The target is a flavodoxin domain-containing protein from Actinomycetes.

Target sequence: MPQQVLESGLPPLWWVGCHGGAGVTTLATMTNLGAEMGAAWPQVPPDWRIQPVVLVARGSASGLRAATGAAEQWRARAVANVRVLGLVVVAASPKRPPKVVTERLQLLGGWLPTILRVGWVDALLAADNPLDVGVPPDVEAVRHRFQKILNDEVGAP

Starting minibinder: SRRERQRRIDRLIRQLAAITGVPEELLARALEEYGDLEGFGNYVDTPRDERRAQRLIRELERLAAA

The predicted pose of the binder on its target:
């Protein structure tokens, strides 16, 4: 994936799509946690604090291949000064993931600290404004978990 | 009875919340809204806890479907 220059402030974390259409805008909006980078890594100067990142991918064969590629980039140190907190997998179809997707997620879990799943986000995008619809409980759980990880790892507030 | 089933659901939700760290309300809402708790087994740190969480999830889904 490409890298993009940061233009302003430092959010508590960055939502980074492993591919286009992964769901980063919806997750950033509904969680109200962090900022989206789209399908690009933040370009973090070497003298800045390490930036927390959550990867996002669709729960499909192609989405998981993209997630593996992104994880490999980070593990190979091809992306400076970021720390991947985990991966959020957005269901590629109505809630009932195929067995092969579940099995591939288990293999990917050895590469990343945390892999969490959310339901089919596209149905939620049909609403006029996502904030006008209550946040789904699985998305709220994702927010709660990454907020806790940020709180524990920073040692503050 | 339905009351006994609901009490069992509530108890299993508390156990799952304790293992996963996910608030009880969110688990209860997900079960009611989706009819399943797919993916919440990933909110644990060890394979042993994941197996425990999956067993709780299967029983909760069975009780909710009845």
């Amino acid at each position: 994936m490409p890298q993009q220059v940061l233009e302003s402030g430092l959010p508590p974390l960055w939502w980074v799509g492993c591919h286009g259409g992964a769901g980063v805008t919806t997750l950033a909006t509904m969680t109200n946690l962090g900022a989206e980078m789209g399908a690009a890594w933040p370009q973090v100067p070497p003298d800045w604090r390490i930036q927390p990142v959550v990867l996002v991918a669709r729960g499909s064969a192609s989405g998981l291949r993209a997630a593996t590629g992104a994880a490999e980039q980070w593990r190979a140190r091809a992306v400076a000064n970021v720390r991947v907190l985990g991966l959020v997998v957005v269901a590629a179809s109505p809630k009932r993931p195929p067995k092969v997707v579940t099995e591939r997620l288990q293999l990917l879990g050895g590469w990343l600290p945390t892999i969490l799943r959310v339901g089919w986000v596209d149905a939620l995008l049909a609403a006029d404004n996502p904030l006008d619809v209550g946040v789904p409980p699985d998305v709220e759980a994702v927010r709660h978990r990454f907020q806790k990880i940020l709180n524990d790892e920073v040692g503050a507030p | 009875s339905r009351r006994e089933r609901q009490r069992r659901i509530d108890r299993l939700i508390r156990q799952l919340a304790a293992i996963t760290g996910v608030p009880e309300e969110l688990l209860a809402r997900a079960l009611e809204e989706y009819g399943d708790l797919e993916g919440f087994g990933n909110y644990v740190d060890t394979p042993r806890d994941e197996r425990r969480a999956q067993r709780l999830i299967r029983e909760l889904e069975r009780l909710a479907a009845a």

Every structure and effect described here rests on a computer's prediction of the interface, not on measurement.

Q: The starting design is our incumbent. Its L26 rests against the target's P137, E140 and A141, its Y34 lies on P137 and hydrogen-bonds to D138, and its E38 forms a salt bridge with R117. What do L26Q, Y34F and E38G do together?

A: They are expected to hurt badly, and the mutant cannot be placed reliably on the target. A hydrophobic contact turns polar while a hydroxyl and a charge disappear, so any of the three could be responsible. The incumbent stays.

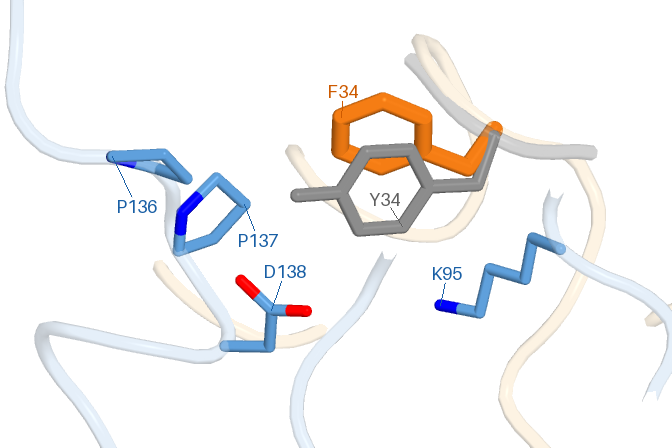
Y34F overlaid on the incumbent's pose, with the old side chain gray, the new one orange, and target residues K95, P136, P137 and D138 blue. Here and below, any dashes link polar atoms that lie close in one sampled model; the text goes by what most predictions agree on, which may be fewer bonds.

Q: The binder's Y43, in a loop, lies against target L116, A141 and R145 and hydrogen-bonds to the backbone of V142. Its own backbone bonds to R145. How does Y43E fare?

A: This change is expected to hurt greatly, leaving no dependable pose. A short, charged side chain is probably a poor substitute for a ring on this largely nonpolar patch.

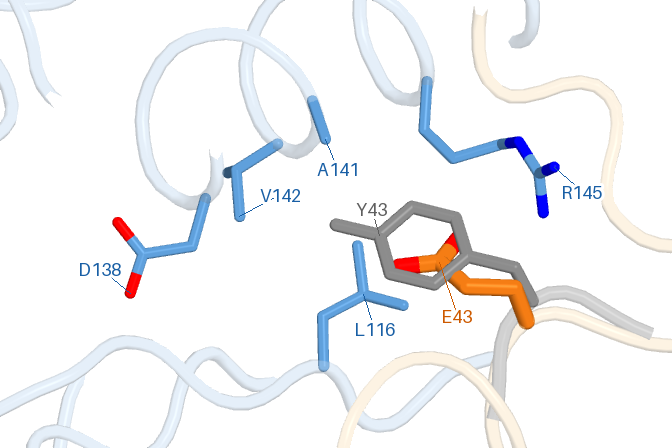
Y43E overlaid on the incumbent's pose, beside target L116, A141, V142 and R145.

Q: In the binder's third helix, N42 hydrogen-bonds to the backbone of I115, in a target strand. What follows from N42V?

A: The binder's position becomes uncertain, and the change is expected to hurt severely. Valine's side chain cannot bond to a backbone, and its branching is awkward in a helix. Either could explain the loss.

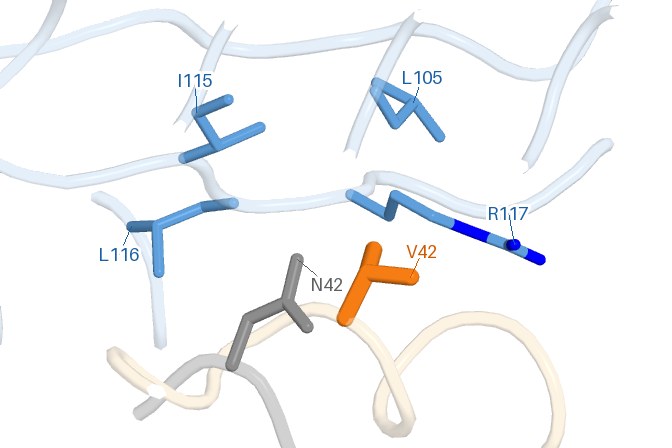
N42V with target L105, I115, L116 and R117.

Q: E38, in the same binder helix, pairs with the target's R117. What if E38K reverses its charge?

A: The reversal is expected to hurt a great deal, and no convincing complex emerges. The likely trouble is that R117 loses a partner and gets another positive charge as a neighbor.

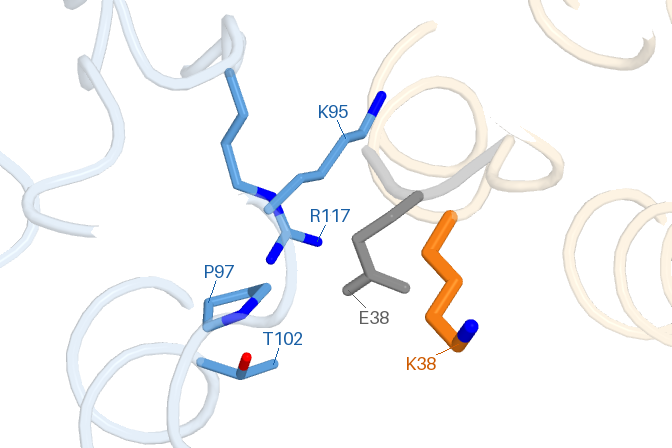
E38K on the incumbent's pose, near target K95, P97 and R117.

Q: The binder's Y34 covers target P137 and D138, while its Y43 covers L116, A141 and R145. What happens with Y34R and Y43L?

A: The pair is expected to hurt badly, with no trustworthy pose. Arginine could in principle pair with D138, and leucine is still hydrophobic, but neither has a ring's broad face. Lost packing is plausible at either site.

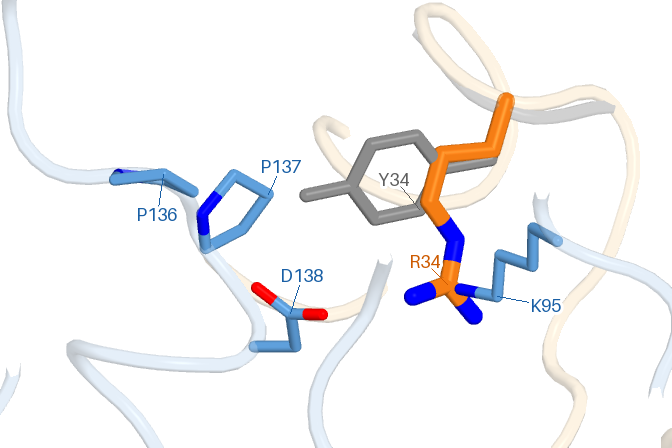
Y34R on the incumbent's pose, near target P136, P137 and D138.

Q: R29, in the binder's second helix, leans on target P137, hydrogen-bonds to the backbone of V135 and forms a salt bridge with E140. What does R29M do?

A: It is expected to hurt greatly, and the prediction no longer settles on a placement. Methionine keeps a long, flexible chain, which suggests that arginine's polar tip is what the mutant misses.

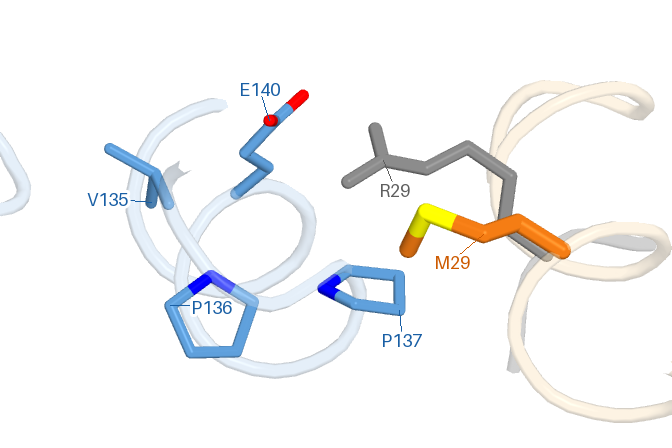
R29M on the incumbent's pose, with target V135, P137 and E140.

Q: The binder's R29 and Y34 both touch target P137, and they bond to E140 and D138 respectively. How about R29G with Y34V?

A: Together they are expected to hurt severely, giving no reliable complex. Both changes strip material from around the proline, and glycine may also loosen the helix, though their shares cannot be separated.

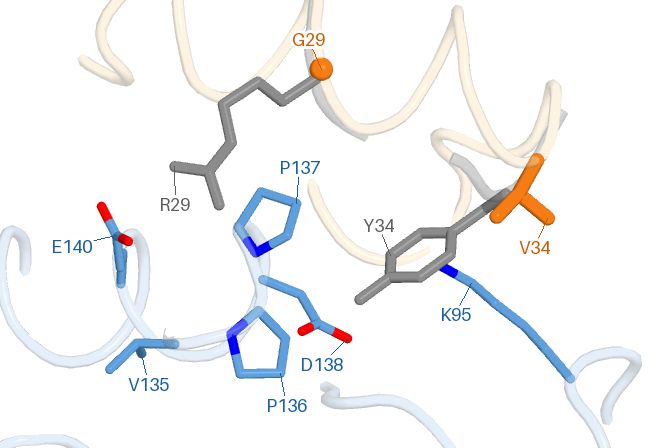
Y34V and R29G on the incumbent's pose, with target V135, P137, D138 and E140.

Q: G39, in the binder's third helix, only grazes target R117, and nearby N42 bonds to the target's I115 backbone. What comes of G39W plus N42F?

A: The mutant has no clear pose, and the changes are expected to hurt badly. Two large rings may crowd the target strand, although the loss of the polar side chain at 42 might be enough, as N42V suggests.

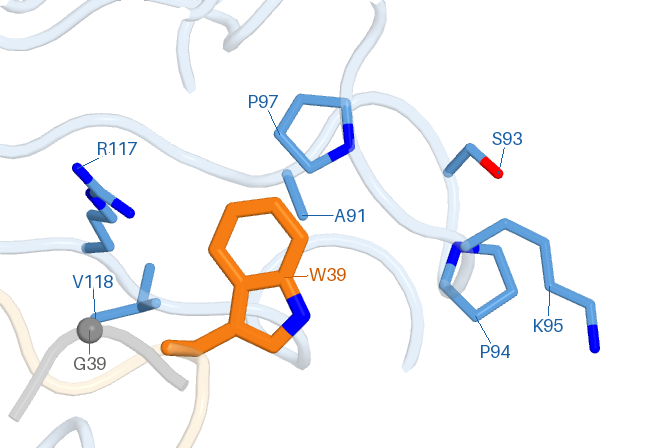
G39W among target P94, K95, P97, R117 and V118.

Q: Return to the salt bridge between binder E38 and target R117. What is the effect of E38Q, which keeps the shape and removes the charge?

A: Even this is expected to hurt greatly, leaving the placement in doubt. A neutral amide presumably holds R117 less well, and nothing else in this mutant makes up the difference.

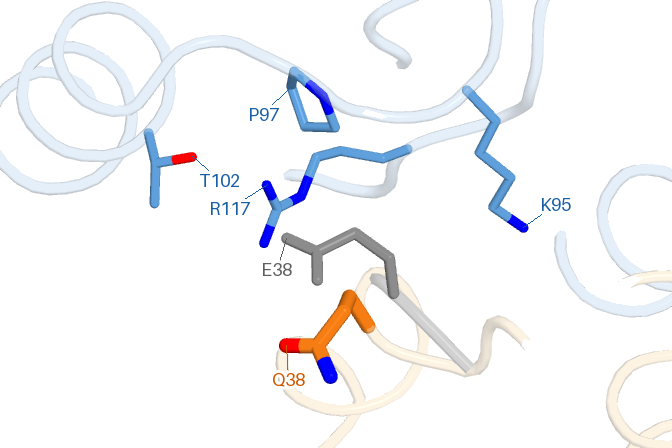
E38Q on the incumbent's pose, near target K95, P97 and R117.

Q: Binder E38 pairs with target R117, G39 brushes that same arginine, and Y43 reaches the target's V142 backbone. What do E38N, G39A and Y43F yield?

A: The trio is expected to hurt severely, and no firm pose results. The uncompensated loss of the salt bridge is a reasonable suspect, given E38Q. We cannot tell what the added methyl at 39 or the missing hydroxyl at 43 contributes.

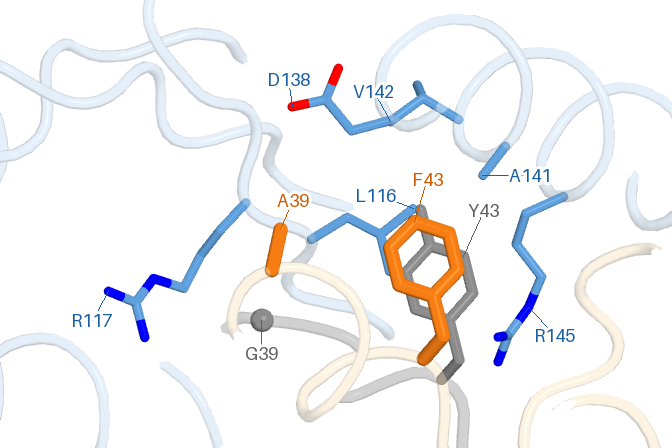
Y43F and G39A with target L116, R117, A141, V142 and R145.

Q: On the binder's second helix, L26 meets target P137, E140 and A141, and Y34 bonds to target D138. What if L26Q and Y34F are made with E38 left alone?

A: They are still expected to hurt badly, again without a credible complex, so the first mutant's loss does not require E38G. A polar amide on a nonpolar contact, the missing bond to D138, or both may be responsible.

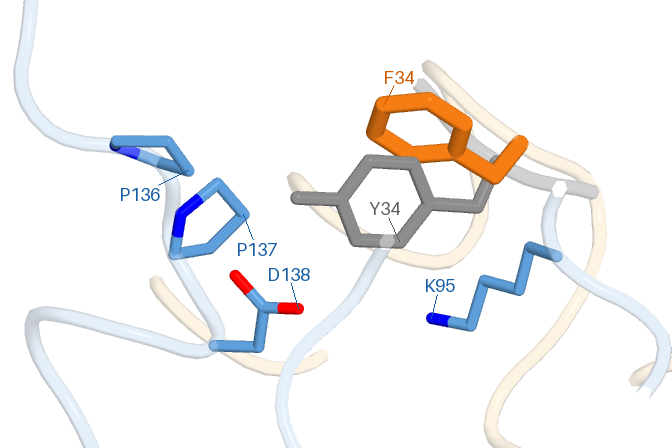
Y34F on the incumbent's pose, beside target P136, P137 and D138.

Q: The binder's R29 and N42 each bond to target backbone, at V135 and I115 respectively. Where do R29V and N42M lead?

A: They lead to an uncertain placement and are expected to hurt a great deal. Neither new side chain can donate a hydrogen bond, which fits the earlier losses with a nonpolar residue at each position alone.

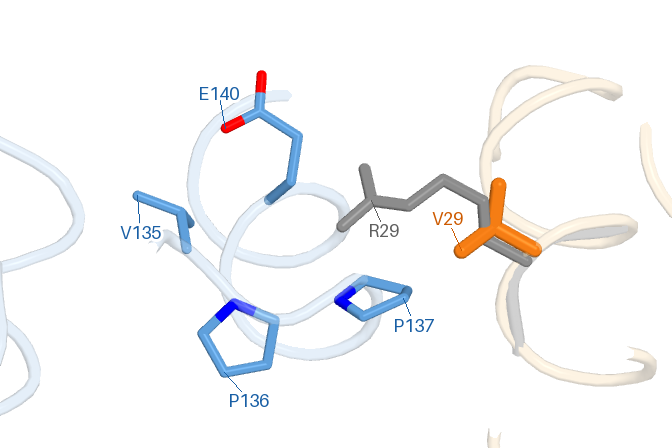
R29V with target V135, P136, P137 and E140.

Q: R29A leaves a methyl group where the binder's arginine reaches target V135, P137 and E140. How does it compare with the incumbent?

A: It is expected to hurt greatly, with no dependable pose. Alanine suits helices well, so lost contacts are a likelier explanation than a disturbed fold.

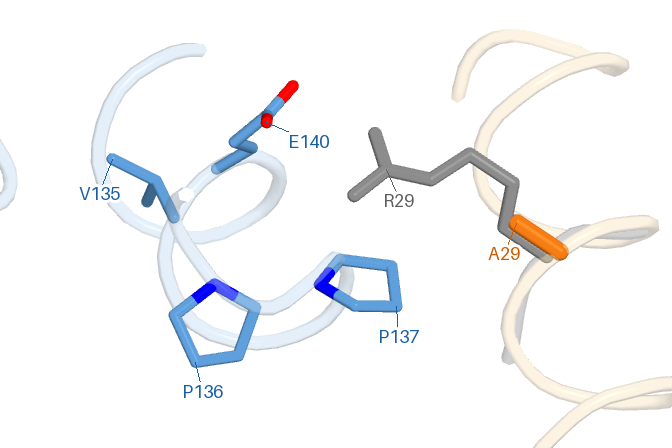
R29A on the incumbent's pose, facing target V135, P137 and E140.

Q: Binder R29 bonds to target V135 and E140, and binder Y34 to D138. What about R29K with Y34R, placing two positive charges near the two acids?

A: Despite the complementary charges, this is expected to hurt severely, and the complex is poorly defined. Lysine may not reproduce arginine's bonding geometry, or the ring at 34 may be missed. The starting design remains the incumbent.

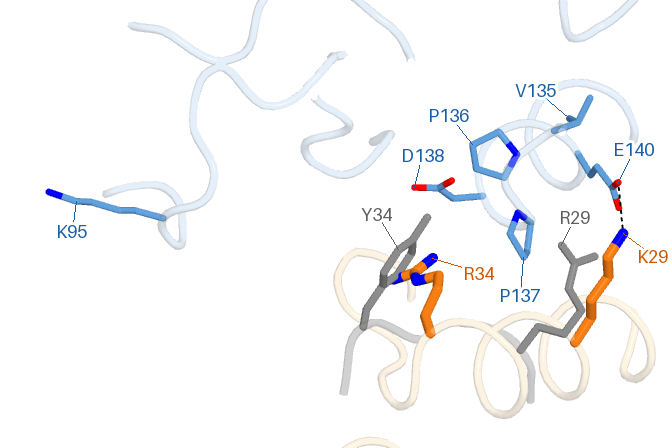
R29K and Y34R with target V135, P137, D138 and E140.

Q: A30, in the binder's second helix, touches target P137. N42 bonds to the target's I115 backbone, and Y43 lies on target L116, A141 and R145. What do A30G, N42S and Y43F do?

A: They are expected to help, and this mutant becomes the incumbent. S42 sits against target L116 and R117 and bonds to the backbone of R117. F43 gives up the hydroxyl's bond to V142 but packs against that residue and keeps the tyrosine's other contacts. G30 scarcely reaches P137, while the binder's F40 gains contact with that proline and its V22 with target A141.

Smaller side chains may let the binder settle closer, with serine still able to bond to the strand as valine could not. No single change can claim the credit. Notice that Y43F has now appeared in both a losing and a winning combination.

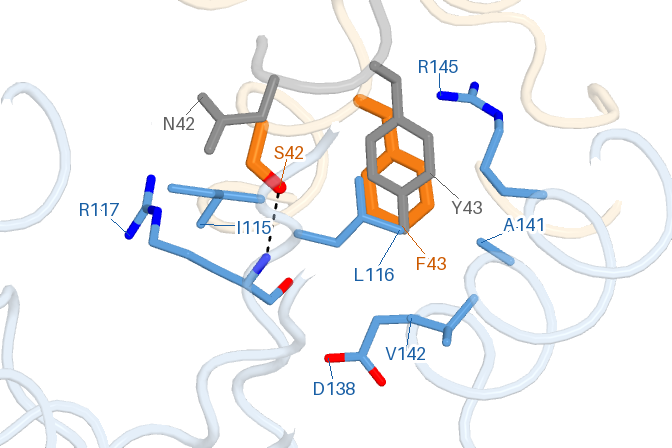
Y43F and N42S with target I115, L116, R117, A141, V142 and R145.

Q: In the new incumbent, E38 still pairs with target R117, while G41, a turn along the helix, has no steady contact with the target. What happens with E38S and G41S?

A: The pair is expected to help, and both changes are carried forward. S38 makes only light contact with R117, but S41 now hydrogen-bonds to it. The salt bridge from 38 is therefore dispensable in this setting, perhaps because R117 gains a replacement partner that the earlier mutants at 38 did not supply. Neither serine is tested alone.

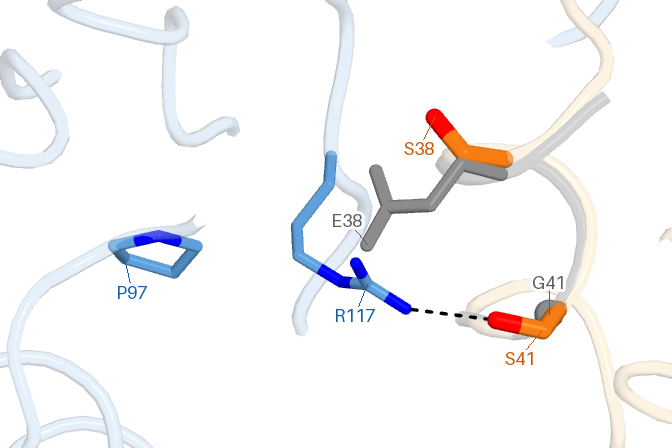
E38S and G41S with target P97 and R117.

Q: The incumbent's L26 lies on target P137, E140 and A141, its G30 skims P137, and its E50, in the fourth helix, forms a salt bridge with R117. How do L26M, G30E and E50L fare?

A: They are expected to hurt badly, leave no reliable pose, and are dropped. Glutamate at 30 may crowd the proline and repel the target's nearby acids, leucine at 50 removes a charge partner for R117, and methionine may fit less well at 26. The result does not distinguish among these.

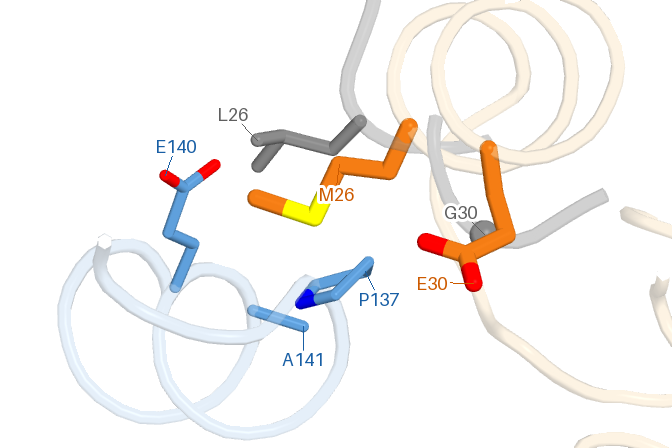
L26M and G30E with target P137, E140 and A141.

Q: The binder's G39 still makes only glancing contact with target R117. What does G39S bring?

A: This change is expected to help, and it joins the incumbent. S39 nestles against target V118 and D138 and hydrogen-bonds to both D138 and the backbone of G119. Here the gain belongs to one change, probably because a small hydroxyl-bearing side chain fills a gap between two polar partners. The alanine and tryptophan tried here lack that hydroxyl, though both come with other changes and in a different background.

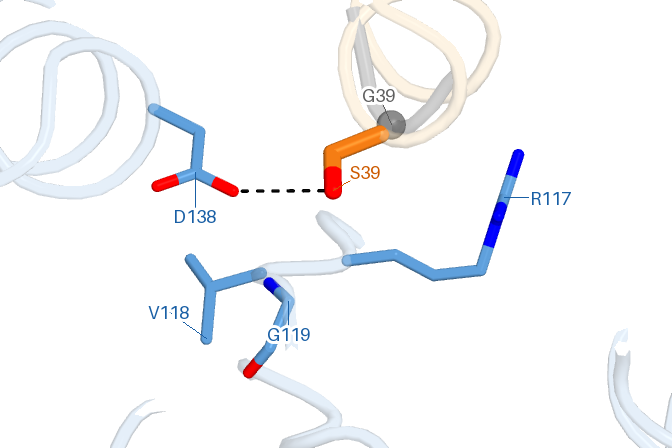
G39S with target R117, V118, G119 and D138.

Q: The ring of binder F43 rests on target L116, A141, V142 and R145. What is the effect of F43Q?

A: It is expected to hurt greatly, so the incumbent stands. Q43 keeps contact with L116 and A141 but loses V142 and R145. Elsewhere, the binder's T20 backbone loses its bond to target R145, and S39 loses its bond to target G119. A new salt bridge from binder D45 to R145 and a contact from S39 to R117 do not compensate. As with Y43E, the likely lesson is that this patch favors a broad hydrophobic ring, which may also hold neighboring contacts in register.

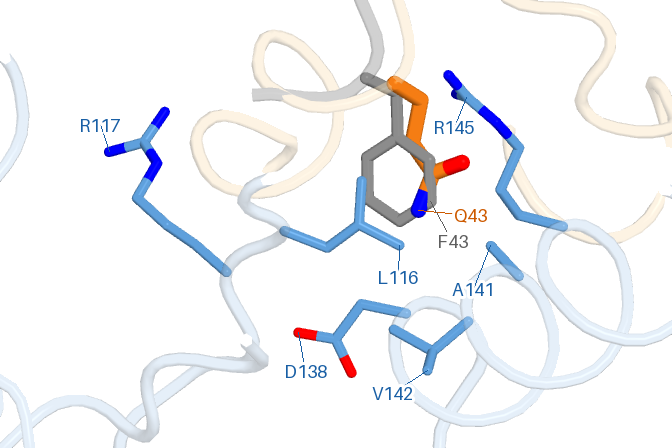
F43Q with target L116, A141, V142 and R145.

The best design carries A30G, E38S, G39S, G41S, N42S and Y43F. Together these are expected to help greatly relative to the start, and the interface is predicted with confidence.

Final sequence: SRRERQRRIDRLIRQLAAITGVPEELLARGLEEYGDLSSFSSFVDTPRDERRAQRLIRELERLAAA

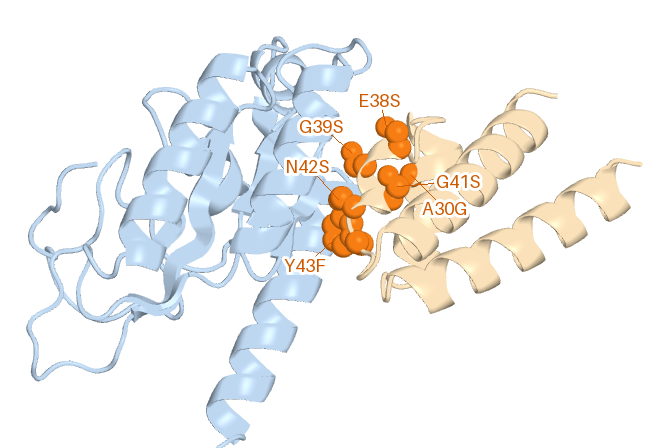
The whole final complex, with the target pale blue, the binder pale orange, and side chains that differ from the start as orange spheres.

The predictions favor a binder that covers the target's helix from P137 to R145 with mostly hydrophobic side chains. An aromatic ring at binder position 43 spans target L116, A141, V142 and R145, and it needs no hydroxyl in the final design. The binder's V22, L26, Y34 and F40 share the surface from P136 to A141, its P23 meets H144, and its T20 backbone bonds to R145. The case for keeping L26 and Y34 comes only from combined changes. Arginine is favored at binder position 29, where it retains its bond to the V135 backbone and its contact with P137, although its salt bridge with E140 is absent from the final model.

Along target L116 to G119, the predictions favor small polar side chains. Serines at binder positions 39, 41 and 42 bond to target backbone, D138 and R117, while S38 bonds to R117 through its own backbone. Of these, only S39 is shown to be favorable as a single change. The predictions argue against a polar or charged replacement for the ring at 43, nonpolar residues at 29 or 42, and taking a partner from the target's R117 without supplying another.